# Side-chain preferences of a minibinder against a CENP-V/GFA domain

The target is a bacterial CENP-V/GFA domain-containing protein, with the sequence: MTKKTYHGSCHCGAVAFEARIDFDKGTTRCNCSICTKSRFWFAIVPPEDFKVEKGEDQLSDYSWIPPRKSESHLRYRFCKTCGVRTFAEGNGAKFYAVSIAALDGIEQDADQLAKSLKFNDGRHDDLKHAPADTRLL

The starting design is a minibinder of 67 residues: QLSPPEQLMREFIDAELRDVEATRGLDYPPDVGDPDAMHLQQFALQVIPGGEALVDEIQEVMDLARQ

Predicted structure:
Amino acid sequence: MTKKTYHGSCHCGAVAFEARIDFDKGTTRCNCSICTKSRFWFAIVPPEDFKVEKGEDQLSDYSWIPPRKSESHLRYRFCKTCGVRTFAEGNGAKFYAVSIAALDGIEQDADQLAKSLKFNDGRHDDLKHAPADTRLL
Amino acid sequence: QLSPPEQLMREFIDAELRDVEATRGLDYPPDVGDPDAMHLQQFALQVIPGGEALVDEIQEVMDLARQ
């Protein structure tokens, strides 16, 4: 078994969630503008592996429609009180991008987490090559 | 037969092709990416068995969008 259950929360405790994650499937840091400004480090899970446990009504969200698109399928959810980003919801809750920084009790999995990290050049929509510079990611 | 995650990816790819066709010839900032595409590519890699092939297909659409 490689999936493990993690509990996560915002800083003030108003929002809590549960996610089942296998870090061997990878985690992501990206150089796109949203991920850069939010320092978003995430793992993707399907909806059966995610649930909000507390504070669904305490979440606010951000969506952005890039210049050449007609809509966005992403809601970046954050605590409306403390501002901590907890996860992003994709395509009408068809997947979740879970913030690693919001998880509790990950210290015992630190080696697996360190090996899980993949850098993505989302700024240029280039999935085949890591960014040339990852020093600030 | 497509699993639910694979069907989601097909819907995304089709939507991106429509956006590319609708915006062909417009100015596009070269250093502004598409967060929807990035997240779905990571979904393919992290959730879908053999998802690397789907990433390649999404990459082709994004390459076309940037021409």
């Amino acid at each position: 078994m490689t999936k493990k259950t993690y509990h996560g929360s915002c800083h003030c405790g108003a929002v809590a969630f549960e996610a089942r994650i296998d870090f061997d499937k990878g985690t992501t840091r990206c150089n796109c503008s949203i991920c850069t400004k939010s320092r978003f480090w995430f793992a993707i899970v399907p909806p059966e592996d995610f649930k909000v446990e507390k504070g669904e009504d305490q979440l606010s969200d951000y969506s952005w429609i890039p210049p050449r698109k007609s809509e966005s399928h992403l809601r970046y959810r954050f605590c409306k009180t403390c501002g901590v980003r907890t996860f992003a919801e994709g395509n009408g809750a068809k997947f979740y991008a879970v913030s690693i920084a919001a998880l509790d009790g990950i210290e015992q999995d630190a080696d697996q987490l360190a090996k899980s990290l993949k850098f993505n050049d989302g700024r240029h929509d280039d999935l085949k090559h890591a960014p040339a510079d990852t020093r600030l990611l | 037969q497509l699993s639910p995650p694979e069907q989601l990816m097909r819907e995304f790819i089709d939507a991106e092709l429509r956006d590319v066709e609708a915006t062909r010839g417009l100015d596009y900032p070269p250093d502004v990416g598409d967060p929807d595409a990035m997240h779905l590519q990571q979904f393919a890699l992290q959730v879908i068995p053999g998802g690397e092939a789907l990433v390649d297909e999404i990459q082709e659409v994004m390459d076309l969008a940037r021409q």

The binder's second helix lies across target strands bearing Thr28, Phe42, Ile44, Leu74 and Phe95. Its first helix meets the basic target loop at Arg68 and Lys69, and its third meets the target loop running from Arg123 to Lys128. All structures and outcomes here are computed predictions, not laboratory measurements. Each trial alters the best design so far, called the template, and is compared with it.

## Around target Leu127

The first trial, I58L, gives higher predicted affinity than the starting template. In helix 3, Ile58 makes no persistent contact with the target, whereas leucine rests against target Leu127. Moving the side-chain branch probably brings nonpolar surface within reach of that residue. The change is kept.

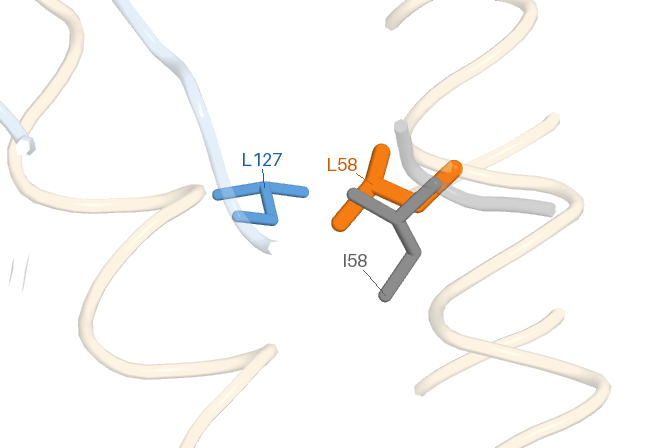
I58L beside target Leu127, with the old side chain gray, the new one orange and the target blue. Each close-up shows one of several predicted models, with close polar atoms joined by dashes; the text goes by what most predictions agree on, which may be fewer bonds.

The Q41A variant is modelled to bind more tightly than the template. Gln41, in helix 2, hydrogen-bonds to target Asn120 and the backbone of target Leu127. Alanine gives up both bonds but still touches Leu127, suggesting that a small nonpolar group fits here at less cost than a flexible amide. The template now carries I58L and Q41A.

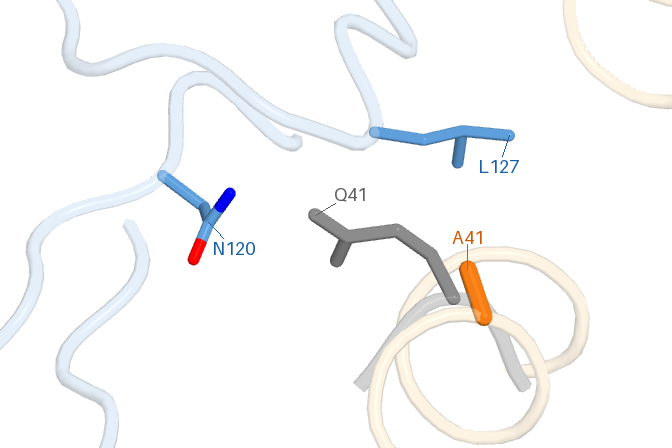
Q41A with target Asn120 and Leu127.

## Helix 1 and the connecting loop

Together, D19S, T23E and L26Y worsen predicted binding. In helix 1, position 19 trades contacts with target Lys69 and Ser70 for a hydrogen bond to target Arg68. Binder Glu23 and, in the loop, Tyr26 lie against that arginine without their predecessors' hydrogen bonds. The lost bonds may matter, but no single change is isolated.

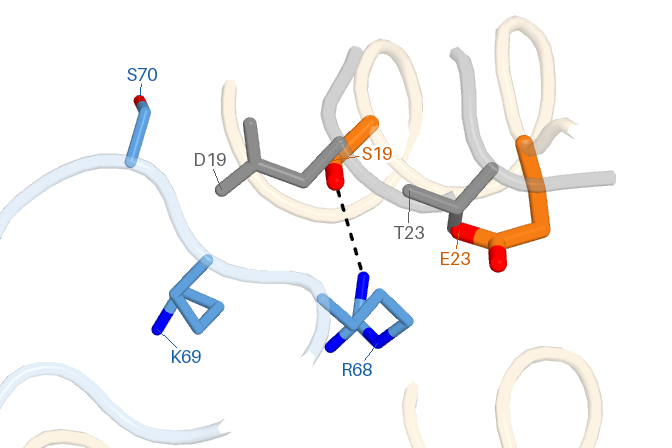
D19S and T23E with target Arg68, Lys69 and Ser70.

Carrying V32Q, G33N and A65Q, the design is expected to be a weaker binder. In the binder loop, Gln32 retains target Pro67 but leaves target Trp64, while Asn33 replaces a backbone-to-backbone bond to target Arg123 with a bond to neighbouring Gly122. Position 65, in helix 3, loses its backbone bond to target Arg68. Any of these could contribute.

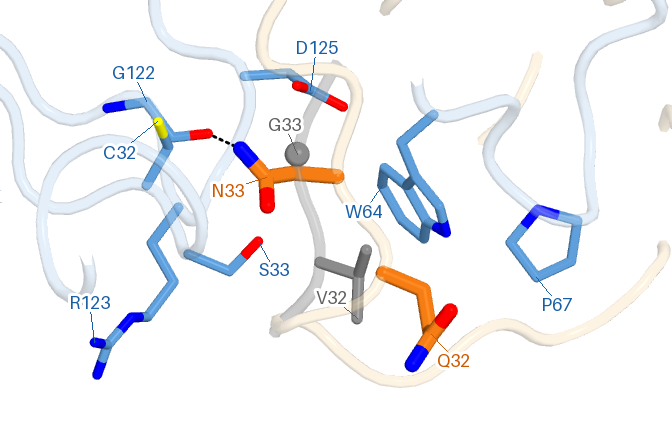
G33N and V32Q near target Trp64, Pro67, Gly122 and Arg123.

For L8V, predicted affinity is similar to the template's. Either side chain at this helix 1 position touches target Asn91 and Lys94, so the extra length of leucine appears dispensable. The template keeps Leu8.

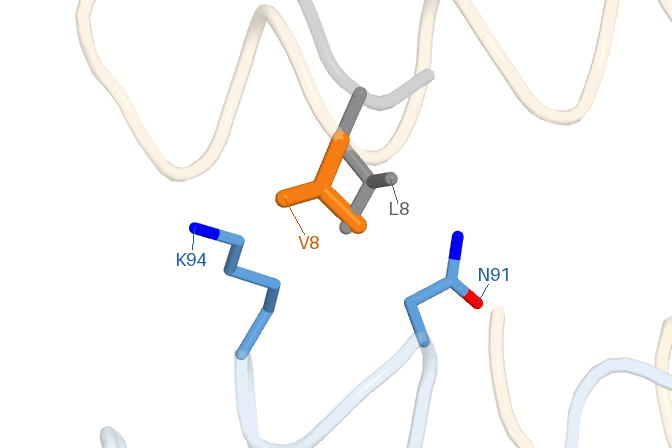
L8V with target Asn91 and Lys94.

The variant with G33E, F43Y and A65G is modelled to bind about as tightly as the template. Binder Glu33 loses the backbone bond to target Arg123 but hydrogen-bonds to target Ser33, perhaps an even exchange. Binder positions 43 and 65 retain their contacts. None of the changes is kept.

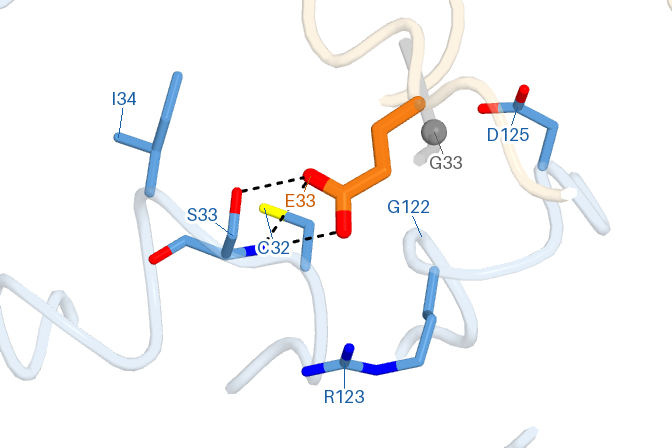
G33E near target Cys32, Ser33 and Arg123.

## The central helix and its flanks

M38V makes predicted binding worse. Met38, in helix 2, reaches target Asn120 and Leu127; the shorter valine keeps the former but exchanges the latter for target Cys30. In this template, losing the nonpolar contact with Leu127 is a plausible cost.

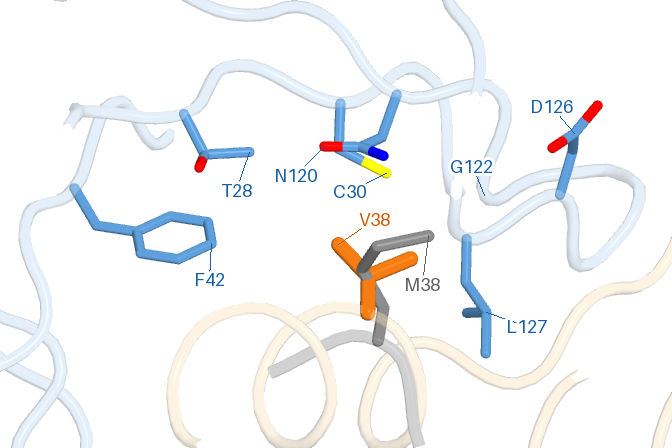
M38V near target Cys30, Asn120 and Leu127.

With D19Y, D34A and L58F, the design is expected to be a far weaker binder. The changes remove two acidic groups near target Lys69, including the salt bridge from binder Asp34, and enlarge the residue facing target Leu127. The variant cannot be placed reliably on the target, so there are no new contacts to interpret.

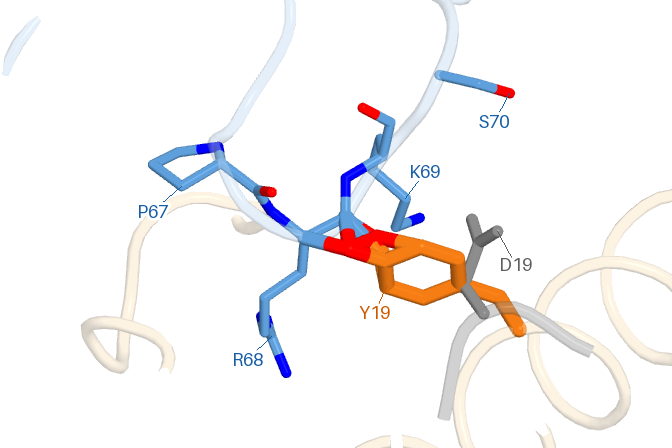
D19Y with target Pro67, Arg68, Lys69 and Ser70.

F43Y alone leaves predicted affinity about level. From helix 2, either ring sits against target Ile44, Pro46 and Phe95, and the added hydroxyl gains no partner. The shared aromatic ring seems to do the work, and the template retains Phe43.

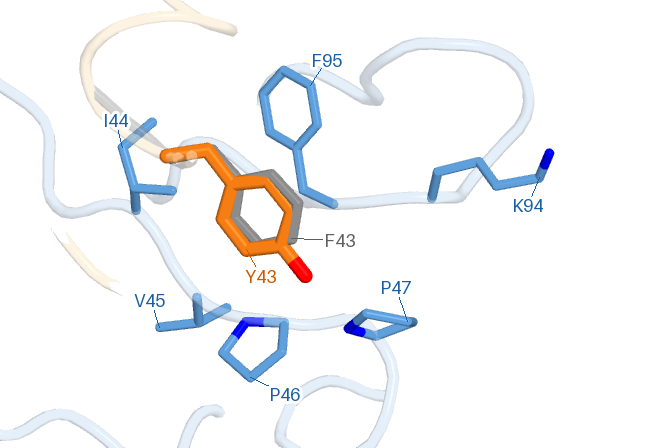
F43Y near target Ile44, Pro46 and Phe95.

The complex with the Q42Y, Q59R and M62Y variant is modelled to be far less tight. In helix 2, Tyr42 touches target Thr28 but lacks glutamine's bond to the backbone of target Leu127. In helix 3, Arg59 loses a bond to the backbone of target Asp125 and meets target Lys128, while Tyr62 adds contact with target Arg68. Added bulk and neighbouring positive charges are both possible causes.

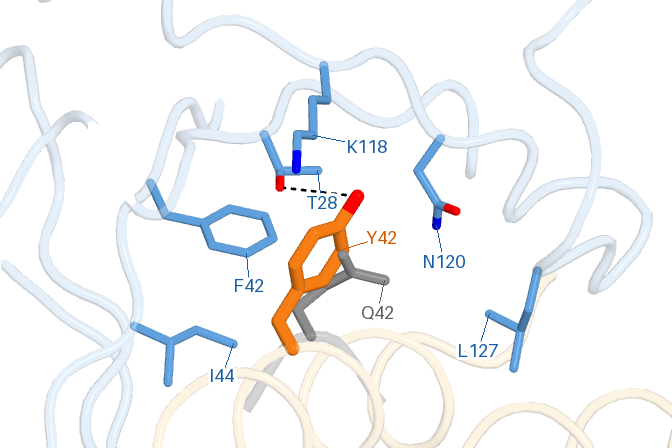
Q42Y near target Thr28, Phe42 and Leu127.

Combining L8Y, R24Y and A37Y makes predicted binding far worse. Binder Tyr8 gains a hydrogen bond to target Asn91, and Tyr37 in helix 2 gains one to target Arg68, while loop position 24 loses only a marginal contact. These local changes do not explain the decline, although binder Glu16 and Asp19 also stop packing against target Lys69.

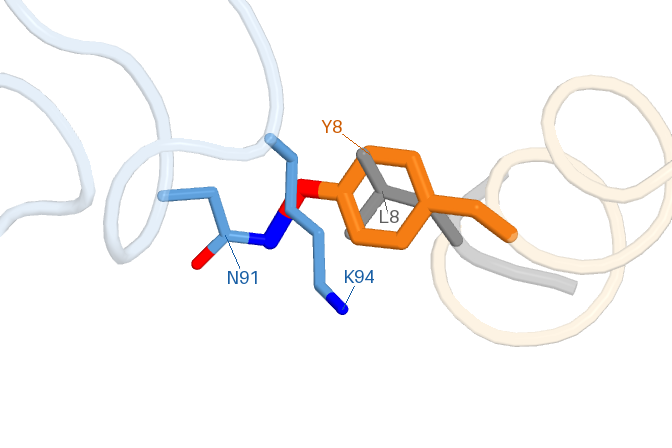
L8Y with target Asn91 and Lys94.

## Contacts along the target loops

Carrying E52W, the design is expected to bind more weakly. Glu52, in helix 3, forms a salt bridge with target Lys128, whereas tryptophan finds no lasting contact. A complementary charge apparently serves this position better than a large ring.

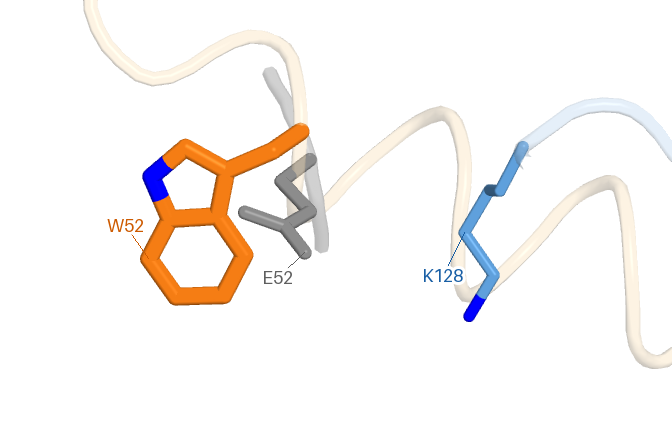
E52W with target Lys128.

T23E, now on its own, lowers predicted affinity. Binder Thr23 lies against target Arg68 and hydrogen-bonds to it through both side chain and backbone; glutamate only grazes it. Here close geometric fit seems to matter more than opposite charge.

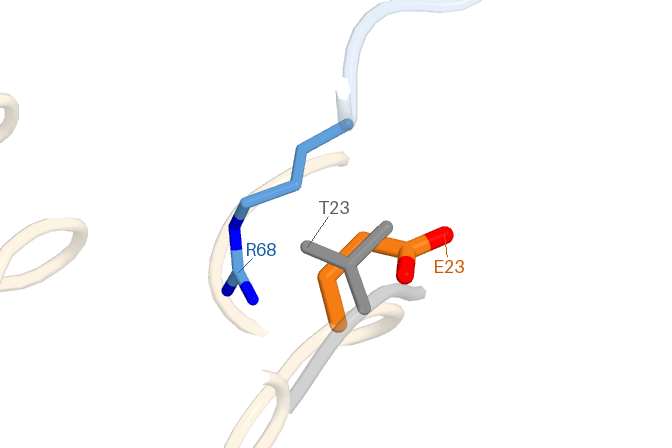
T23E with target Arg68.

The Q42R variant is modelled to bind less tightly. Arginine keeps the bond to the backbone of target Leu127 and adds contacts with target Thr28, Phe42 and Ile44, so its contacts alone do not account for the result. One possibility is the cost of placing a charge against a largely nonpolar surface.

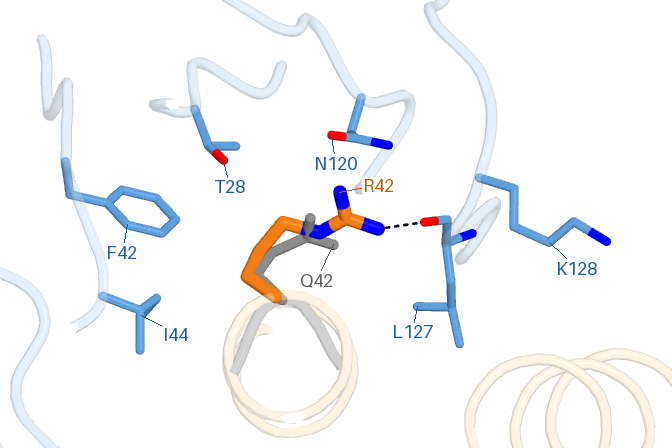
Q42R near target Thr28, Phe42, Ile44 and Leu127.

F12I, M38L and Q46F together make predicted binding far worse. In helix 1, position 12 leaves target His73. In helix 2, Leu38 exchanges target Leu127 for target Cys30, as valine does, and Phe46 lacks glutamine's hydrogen bond to the backbone of target Ile44. The penalty cannot be divided among the three.

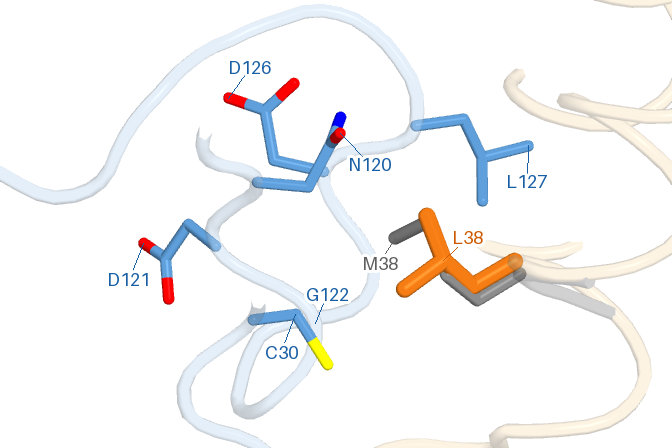
M38L near target Cys30, Asn120 and Leu127.

With R66N, the design is expected to be a weaker binder. Arg66, in helix 3, bonds to the backbone of target Arg123, touches adjacent His124 and forms a salt bridge with target Asp125. Asparagine manages only a hydrogen bond to Asp125, suggesting that reach and positive charge are useful here.

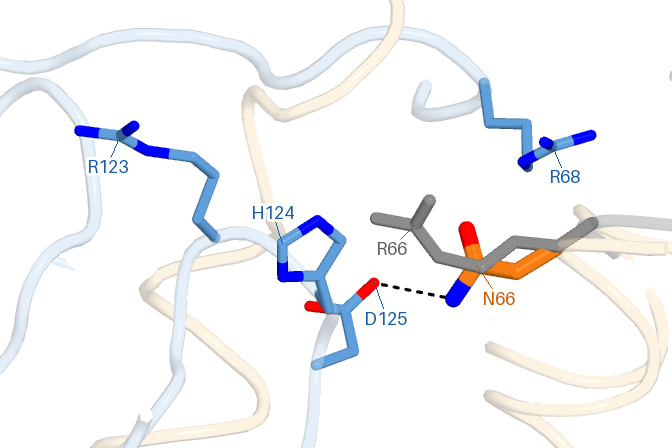
R66N near target Arg123, His124 and Asp125.

For E16G, predicted affinity is lower than the template's. Binder Glu16 forms a salt bridge with target Lys69, which glycine hardly contacts. The lost charge pair is a likely cause, and glycine may also loosen helix 1.

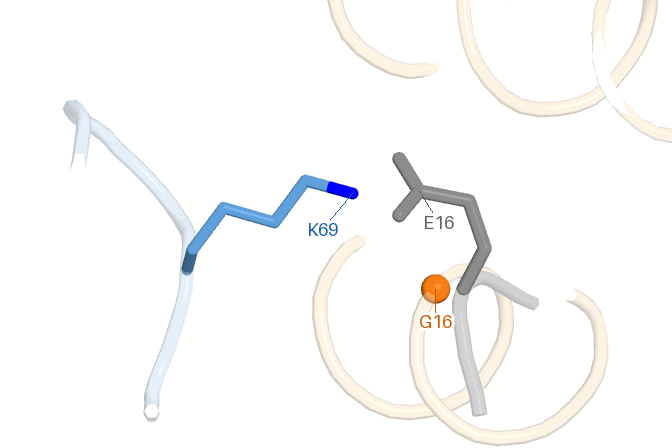
E16G with target Lys69.

The variant with L26E, D36H and M38V is modelled to bind more tightly. In the binder loop, Glu26 lies against target Arg68 in place of a backbone hydrogen bond. In helix 2, His36 gives up target Ser72 and a bond to the backbone of target His73, but touches target His73 and Leu74 and bonds to target Asn91. Binder Phe12 shifts onto target Asn91, Lys94 and Phe95, and binder Val38 again meets target Cys30 and Asn120. Since M38V alone is unfavorable, the gain probably arises from one or both of the other changes, or from the combination. All three are kept.

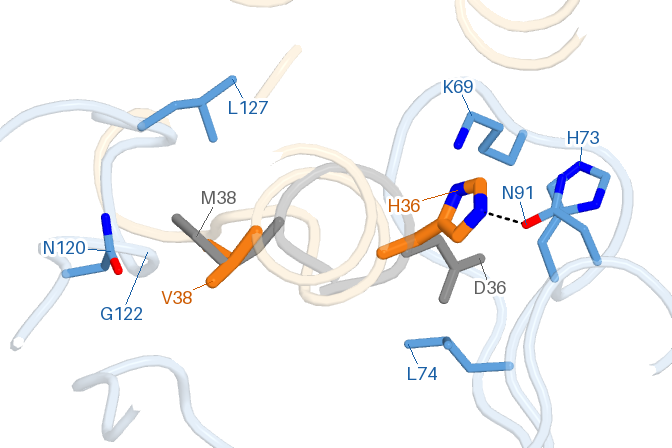
D36H and M38V near target His73, Leu74, Asn91 and Asn120.

## The interface as a whole

The best design carries L26E, D36H, M38V, Q41A and I58L: QLSPPEQLMREFIDAELRDVEATRGEDYPPDVGDPHAVHLAQFALQVIPGGEALVDELQEVMDLARQ

Its interface is modelled with confidence, and it is predicted to bind far better than the starting design.

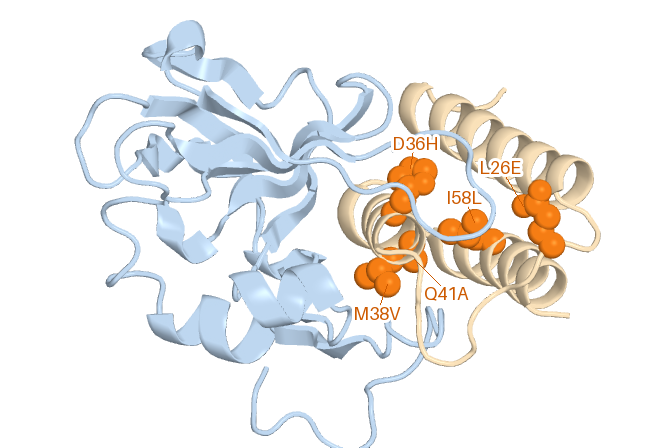
The final complex, with the target pale blue, the binder pale orange and side chains that differ from the start as orange spheres.

The predictions favor a central helix that covers the target strands with nonpolar surface bordered by hydrogen bonds. Binder position 43 accepts phenylalanine or tyrosine, while glutamines at 42 and 46 bond to target Thr28 in the best design. Beside target Leu127, a small residue at 41 and leucine at 58 are preferred. Binder His36, Glu26 and Val38 are supported only as a set.

Toward the target loops, the predictions favor well-placed polar groups: binder Glu16 for target Lys69, binder Thr23 for target Arg68, binder Arg66 for target Asp125, and an acidic residue near target Lys128. They argue against removing these charge pairs, against glutamate at 23 or arginine at 42, and against introducing several aromatic residues at once.